# Varying a helical minibinder against a DUF5301 protein

The starting design was a three-helix, 72-residue minibinder set against a DUF5301 domain-containing protein from Anaerococcus.

Target sequence: MTKNKKWIMLITIIVGIFLIRNYNLHPRHAKIPKLENIIKITLIDINNGKGVKKITIDKKSDVNKFLDILKKSKKTNEYSVSDLPNKDRYTIVMFKLSEGGKIINSIYEENNSVYFEQAYYGIFKLDYENTEELKKTIDNKGKKQDILVNIDDIFKDDF

Starting binder: GIDEIIEVLKELAEEDPELAKEGARLLVQAVRSKLDDDEQVKFEEKLRKVRKLFKGEVTPEALEELKKIIKS

This is the structural model for those sequences.
């Protein structure tokens, strides 16, 4: 009631965690914010813990194209275990919402593949064609600024 | 409910902190899957308060804070 009941409860939870982990814990699709809720997308390139480039995409058609590319990303068997990638180079993706605040995701490269990570939700892979289309959208449509900021400044409400 | 899950995670953390961390992560993932965009903004802000939990500091206090975040 007793030692056995406590052990049964612990075992049940451990088995439940493994079952959930193995059967249905990798979301099939990225959870992309609705276009009508987004004012703009801000990308921050991170190099060795510093934001070194800010890229703004604020034209509605360009935002929609960016979202459409991310929607084509494919689930992986990887878990998102941190707020931000544990890497020297990655890109923070901020969706600025019309109701206020921002949703923060990230993009990183590993083994010649590009991944879109939604912290504590899922990691999604962009195939080569979608990766090239994403890069072209950023390059051709993004308003670019060289910056030098600490990551903590990026999380501030007014950034 | 959430109260019972958190109490079980506290018990599990005494035996296996890493497994309790995995349980907490799965709980967060499940909650996140159900949020609309505005709820997501608030949830992300609140989750920063328990960042240490997911780094391995699996304490009763951190789990209690996670409970408050989820129920809010």
């Amino acid at each position: 009631m007793t030692k056995n009941k406590k052990w049964i409860m612990l075992i049940t939870i451990i088995v439940g965690i493994f079952l959930i982990r193995n059967y249905n814990l990798h979301p099939r699709h990225a959870k992309i914010p609705k276009l009508e809720n987004i004012i703009k997308i801000t990308l921050i390139d991170i190099n060795n813990g510093k934001g070194v480039k800010k890229i703004t995409i604020d034209k509605k058609s360009d935002v929609n194209k960016f979202l459409d590319i991310l929607k084509k990303s494919k689930k992986t068997n990887e878990y998102s275990v941190s707020d931000l990638p544990n890497k020297d180079r990655y890109t923070i993706v901020m969706f600025k919402l019309s109701e206020g605040g921002k949703i923060i995701n990230s993009i990183y490269e590993e083994n010649n593949s590009v991944y879109f990570e939604q912290a504590y939700y899922g990691i999604f892979k962009l195939d080569y064609e979608n990766t090239e289309e994403l890069k072209k959208t950023i390059d051709n449509k993004g308003k670019k600024q060289d910056i030098l900021v600490n990551i903590d400044d990026i999380f501030k409400d007014d950034f | 409910g959430i109260d019972e899950i958190i109490e079980v995670l506290k018990e599990l953390a005494e035996e296996d902190p890493e497994l309790a961390k995995e349980g907490a992560r799965l709980l967060v993932q499940a909650v996140r899957s159900k949020l609309d965009d505005d709820e997501q903004v608030k949830f992300e802000e609140k989750l920063r308060k328990v960042r240490k939990l997911f780094k391995g500091e699996v304490t009763p206090e951190a789990l209690e804070e996670l409970k408050k975040i989820i129920k809010s």

The binder's first helix lay along the target's hydrophobic N-terminal helix, near M9, L10 and I13. Its second helix ran from target I17 and I20 to the tyrosines Y79, Y120 and Y121. Its third crossed the target strand around I103 and reached target D83 and F155.

All structures and outcomes here were computed by a model, and remain unverified by measurement. Each variant was built on, and compared with, the best design so far, called the incumbent. Changes always name binder residues.

## L19->V

With L19->V in helix 2, predicted binding was weaker. The leucine had rested against target I17, and the variant could not be placed reliably. Valine is shorter and less suited to helices, so lost reach or helix stability may have been responsible.

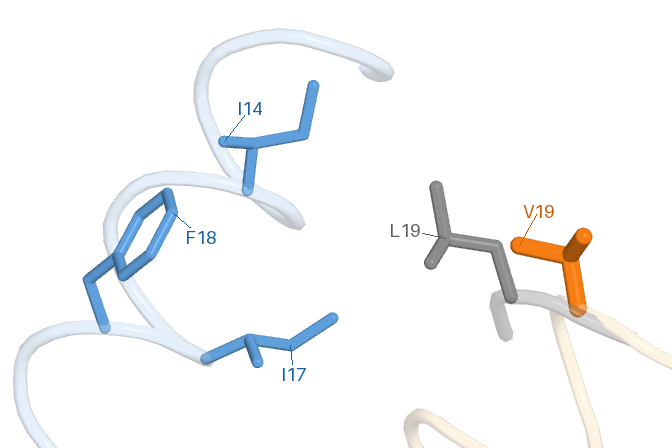
L19->V near target I14, I17 and F18, with the old side chain gray, the new one orange and target residues blue. Only one of the repeated predictions is pictured each time, with dashes for its possible hydrogen bonds; only those that persist from model to model count as bonds in the text.

## E45->D

E45->D in helix 3 left computed binding about level, and was not kept. The glutamate had sat near the like charge of target D157, whereas the shorter aspartate made no lasting contact. The binder shifted, gaining a salt bridge from D37 to target K31 but losing L35's backbone hydrogen bond to that lysine. Such trades may have offset any relief from repulsion.

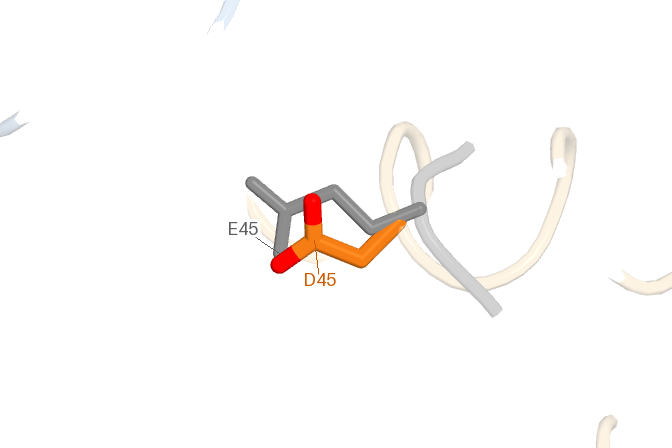
E45->D, with the old binder laid onto the new pose and no target residue close enough to draw.

## V41->W

The V41->W variant was predicted to bind worse. In helix 3, the valine had nestled against target L97, G101, K102 and I103. With tryptophan, no dependable binding arrangement emerged, suggesting too little room for a large ring so close to the target's strand.

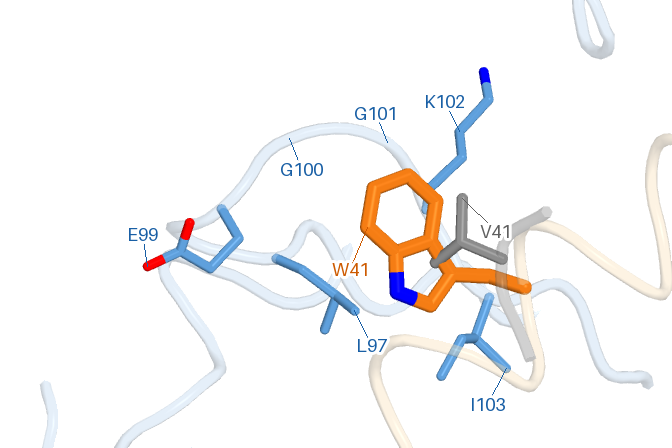
V41->W beside target L97 and G101 to I103, with the variant laid onto the earlier pose.

## Q29->L

After Q29->L in helix 2, computed binding went down. The glutamine had leaned on target Y121. Leucine can also lie against an aromatic ring, yet the model found no convincing placement for this variant, so the contacts offered no explanation.

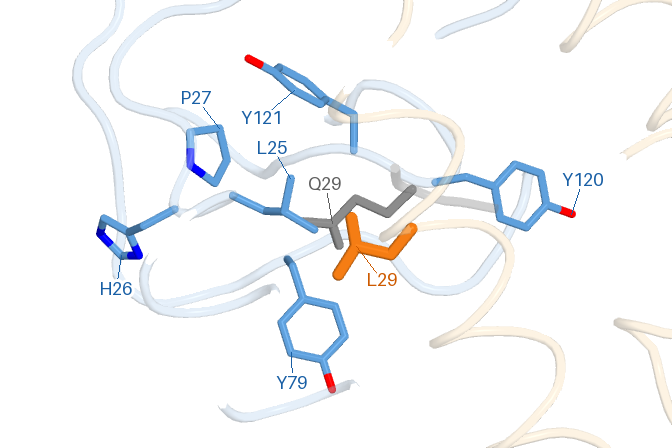
Q29->L near target P27, Y79, Y120 and Y121.

## S33->E and V41->A

When S33->E and V41->A were made together, predicted binding was far stronger. The serine in helix 2 had only grazed target K31 and Y121, while the longer glutamate lay against Y121 and hydrogen-bonded to it. The alanine still touched target G101 and K102 but gave up L97 and I103. Binder helix 1 also rearranged its contacts.

Better reach at 33 and an easier fit at 41 were both plausible causes, but neither change was tested alone. This variant became the incumbent.

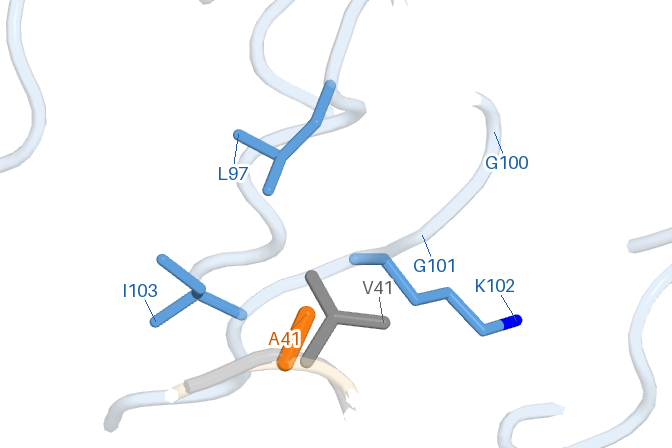
V41->A beside target L97, G101, K102 and I103.

## R32->L

Adding R32->L in helix 2 made computed binding go up. The arginine had touched target Y121 and hydrogen-bonded to the backbone of A119. Leucine gave up that bond but lay against both Y120 and Y121, whose rings probably favored a compact nonpolar neighbor over a flexible charged one.

The binder shifted, with Q40 gaining a hydrogen bond to target K31 and helix 1 losing some contacts. The new incumbent carried R32->L, S33->E and V41->A.

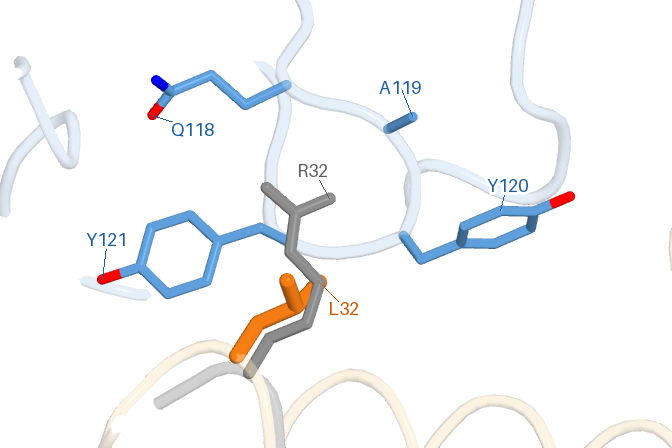
R32->L next to target A119, Y120 and Y121.

## V8->K and R51->K

Combining V8->K with R51->K made predicted binding much weaker. V8 in helix 1 had touched target I13, and R51 in helix 3 had formed a salt bridge with target D83. The variant had no trustworthy placement. One change brought charge to a greasy surface, and the other replaced arginine's broad hydrogen-bonding group with a single amine. Either could have hurt.

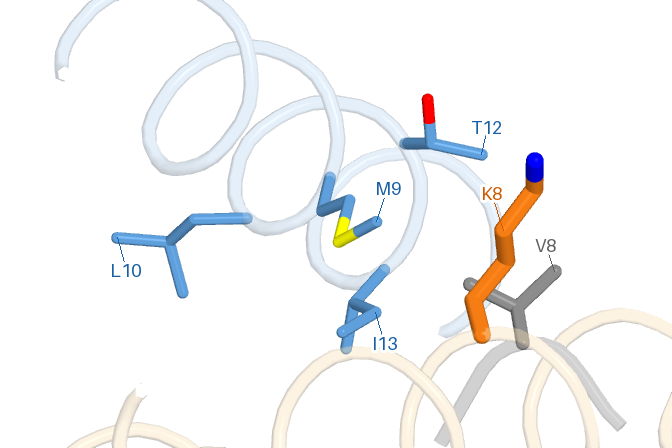
V8->K near target M9, L10, T12 and I13.

## V8->K

On its own, V8->K was predicted to bind worse. The lysine still touched target I13, and helix 1 even gained contacts, but a charge probably suited this hydrophobic stretch poorly. The drop was smaller than with the pair, suggesting that R51->K had added to that loss.

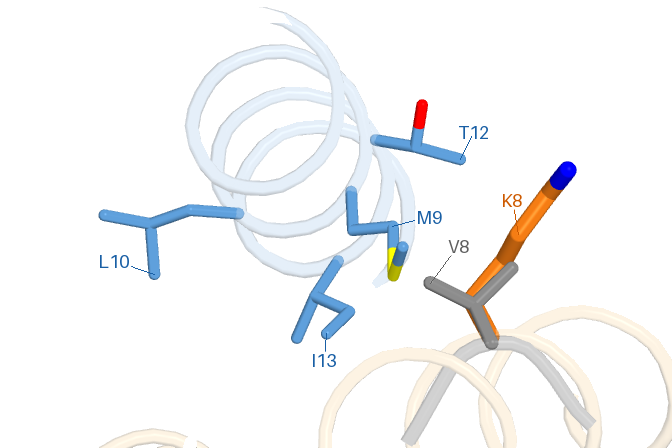
V8->K alongside target M9, L10, T12 and I13.

## K34->Q

K34->Q, at the end of helix 2, lowered computed binding. The lysine had no persistent target contact, and the glutamine merely brushed target I20, R21 and N24. The binder moved, adding helix 1 contacts while E44 lost its contact with target I103. The cost may have been indirect, though its cause was unclear.

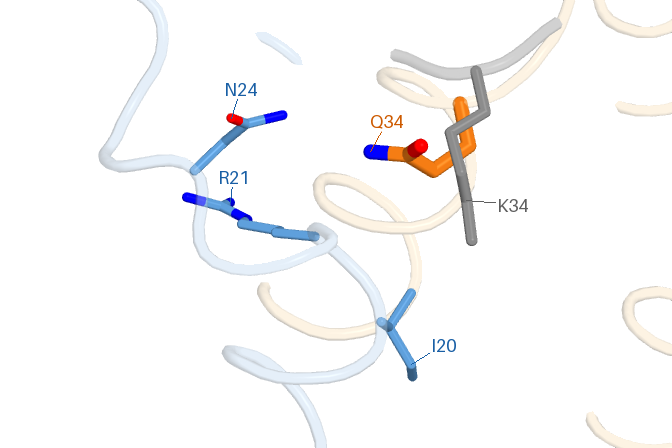
K34->Q near target I20, R21 and N24.

## L35->M

For L35->M, in the loop between helices 2 and 3, predicted binding was essentially unchanged, and the incumbent stayed. Both residues hydrogen-bonded to target K31 through their backbone, which likely made the choice of side chain unimportant.

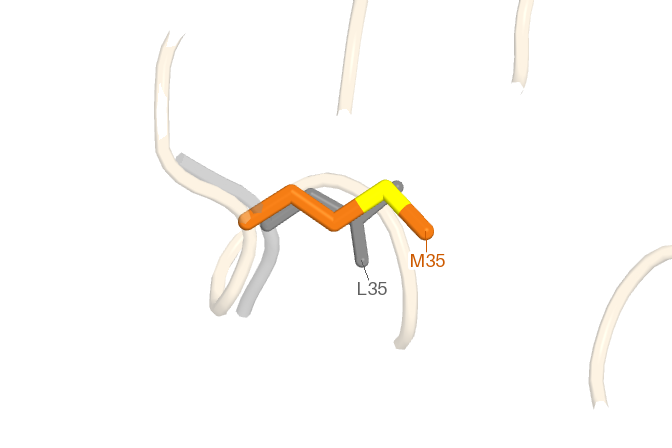
L35->M, with no target residue close enough to draw.

## L9->Y and D37->A

The variant with L9->Y and D37->A was predicted to bind far worse. In helix 1, the leucine had only skimmed target I17, while the tyrosine met I13. In helix 3, the aspartate had touched target P33 and hydrogen-bonded to N37 and the K34 backbone, while alanine simply touched L97. Binder Q40 also lost its bond to target K31. Dismantling this polar network was a likely cause, although the tyrosine could have contributed.

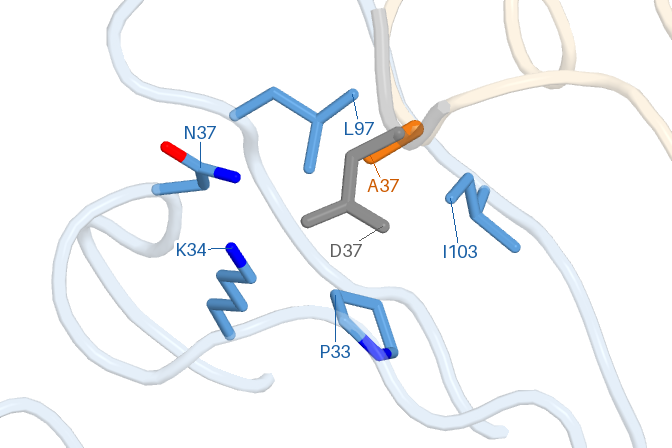
D37->A among target P33, K34, N37 and L97.

## Q29->L on the updated incumbent

Repeating Q29->L left computed binding roughly where it was, and the change was not adopted. Here the glutamine had touched target Y121 and hydrogen-bonded to the backbone of N24. Leucine kept Y121 and exchanged the bond for contact with P27. Since this change had weakened predicted binding in the starting design, its effect apparently depended on the surrounding residues.

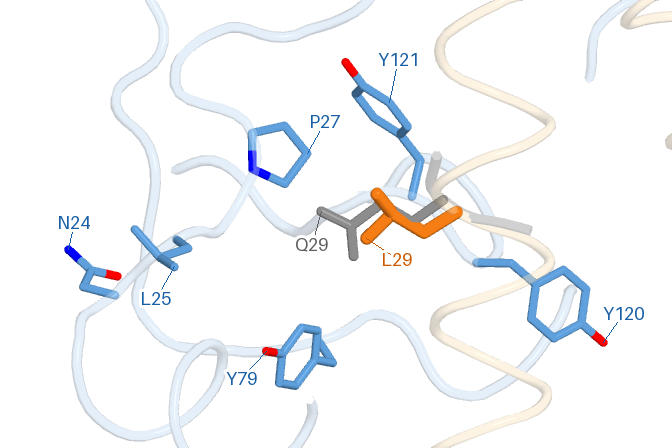
Q29->L near target N24, P27 and Y121.

## D37->Y and Q40->Y

With D37->Y and Q40->Y in helix 3, computed binding fell sharply. Y37 touched target K31 and I32 in place of the aspartate's hydrogen bonds. Y40 touched target K31 and Q118 and bonded to N105, but lacked the glutamine's bond to K31 and contact with I103. The binder shifted, and helix 2 lost contacts with target Y79 and Y120 as others formed. The two rings may have been too bulky for this site.

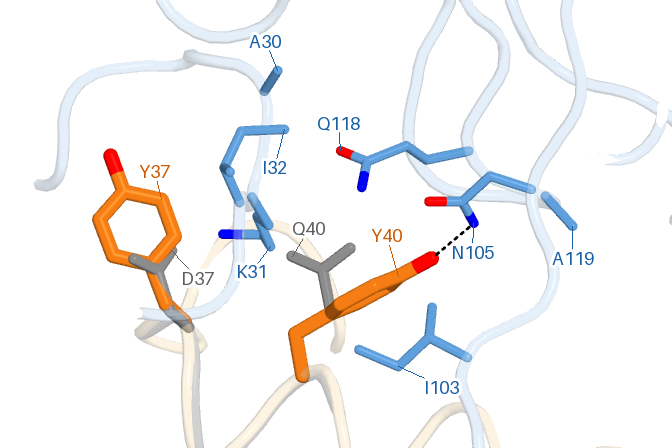
D37->Y and Q40->Y near target K31, I32, N105 and Q118, with the old binder laid onto the new pose.

## D38->G

D38->G in helix 3 made little difference to predicted binding, so the incumbent remained. The aspartate had touched target E99, whereas glycine only faintly approached L97. A contact between two acids was probably worth little.

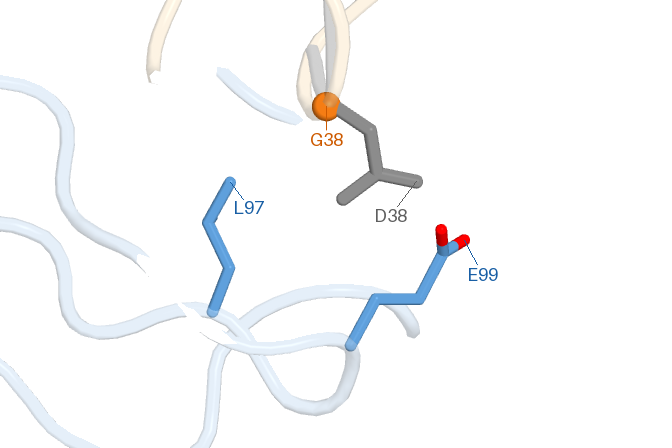
D38->G near target L97 and E99.

## L26->K and R51->F

Pairing L26->K with R51->F left predicted binding far weaker. L26 in helix 2 had rested against target R21, where lysine would bring like charges together. Phenylalanine at 51 could not form the salt bridge with target D83. The variant could not be positioned with any certainty, and the two effects could not be separated.

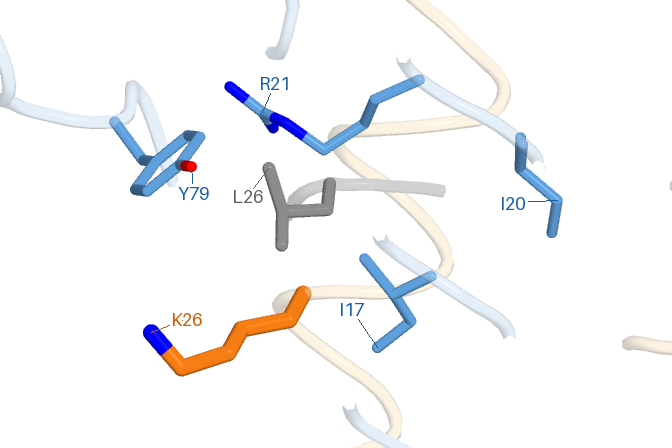
L26->K near target I17, I20, R21 and Y79.

## Q40->F and E44->D

Q40->F with E44->D, both in helix 3, drove computed binding far down. The phenylalanine touched target K31, Q118 and Y121 but could not keep the hydrogen bond to K31. The shorter aspartate still met target I103 but lost the bond to the I104 backbone. As the binder shifted, D37 also lost its hold on target P33 and K34. The new contacts evidently did not compensate, though neither change could be blamed alone.

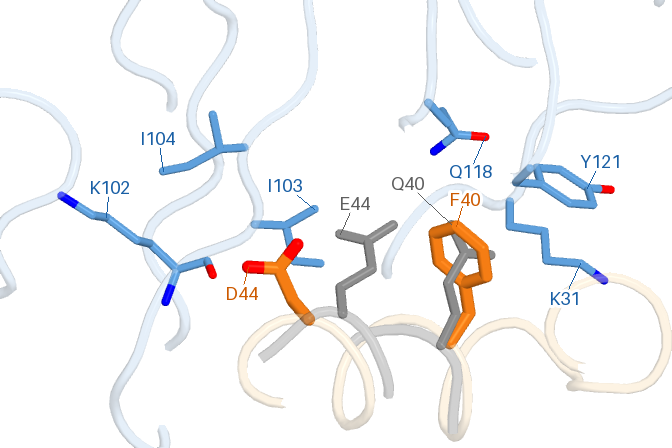
Q40->F and E44->D near target K31, I103, I104 and Y121, with the old binder laid onto the new pose.

## V8->Y

The V8->Y variant was predicted to bind about as well as the incumbent, and was not retained. Tyrosine kept the contact with target I13 and added T12, and neighboring binder residues gained contacts too. This position seemed to tolerate an uncharged ring better than lysine, without rewarding the extra bulk.

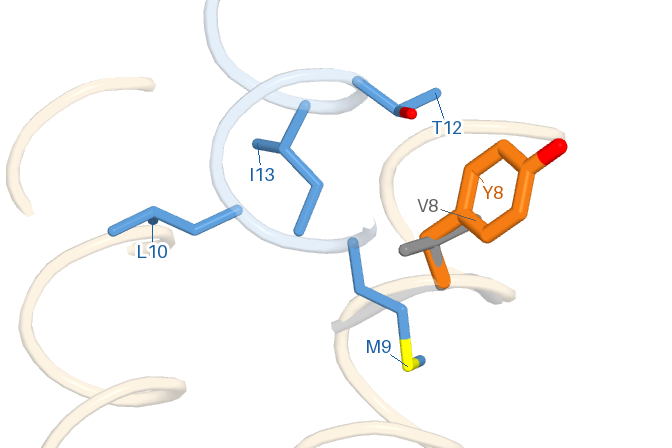
V8->Y alongside target M9, L10, T12 and I13.

## The resulting design

The best design carried R32->L, S33->E and V41->A. It was predicted to bind far better than the start, with a confidently modelled interface.

Final binder: GIDEIIEVLKELAEEDPELAKEGARLLVQAVLEKLDDDEQAKFEEKLRKVRKLFKGEVTPEALEELKKIIKS

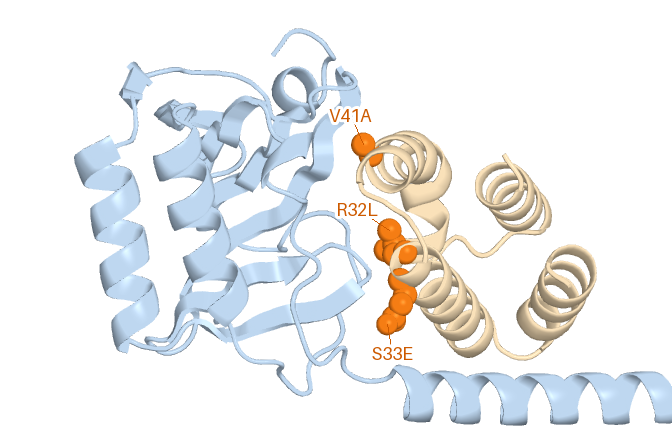
The final complex, with the target pale blue, the binder pale orange and the changed side chains as orange spheres.

## What this target wants from a binder

The predictions favored close cover of target Y120 and Y121, with leucine at binder position 32 supported by V28, Q29, L47 and F54. They also favored a long polar glutamate at 33 together with a small alanine at 41, facing target G101 and K102.

They supported keeping the binder's polar anchors: D37 at target K34 and N37, Q40 at K31, E44 at the I104 backbone, and R51 at D83. Every variant that altered one had much weaker predicted binding, although each carried two changes.

Near the target's N-terminal helix, the predictions favored an uncharged residue at binder position 8 and leucine over valine at 19, while the tested changes at 35, 38 and 45 mattered little. They argued against tryptophan at 41, lysine at 8 and glutamine at 34 and, less certainly, against aromatic rings at 37 and 40 or lysine at 26.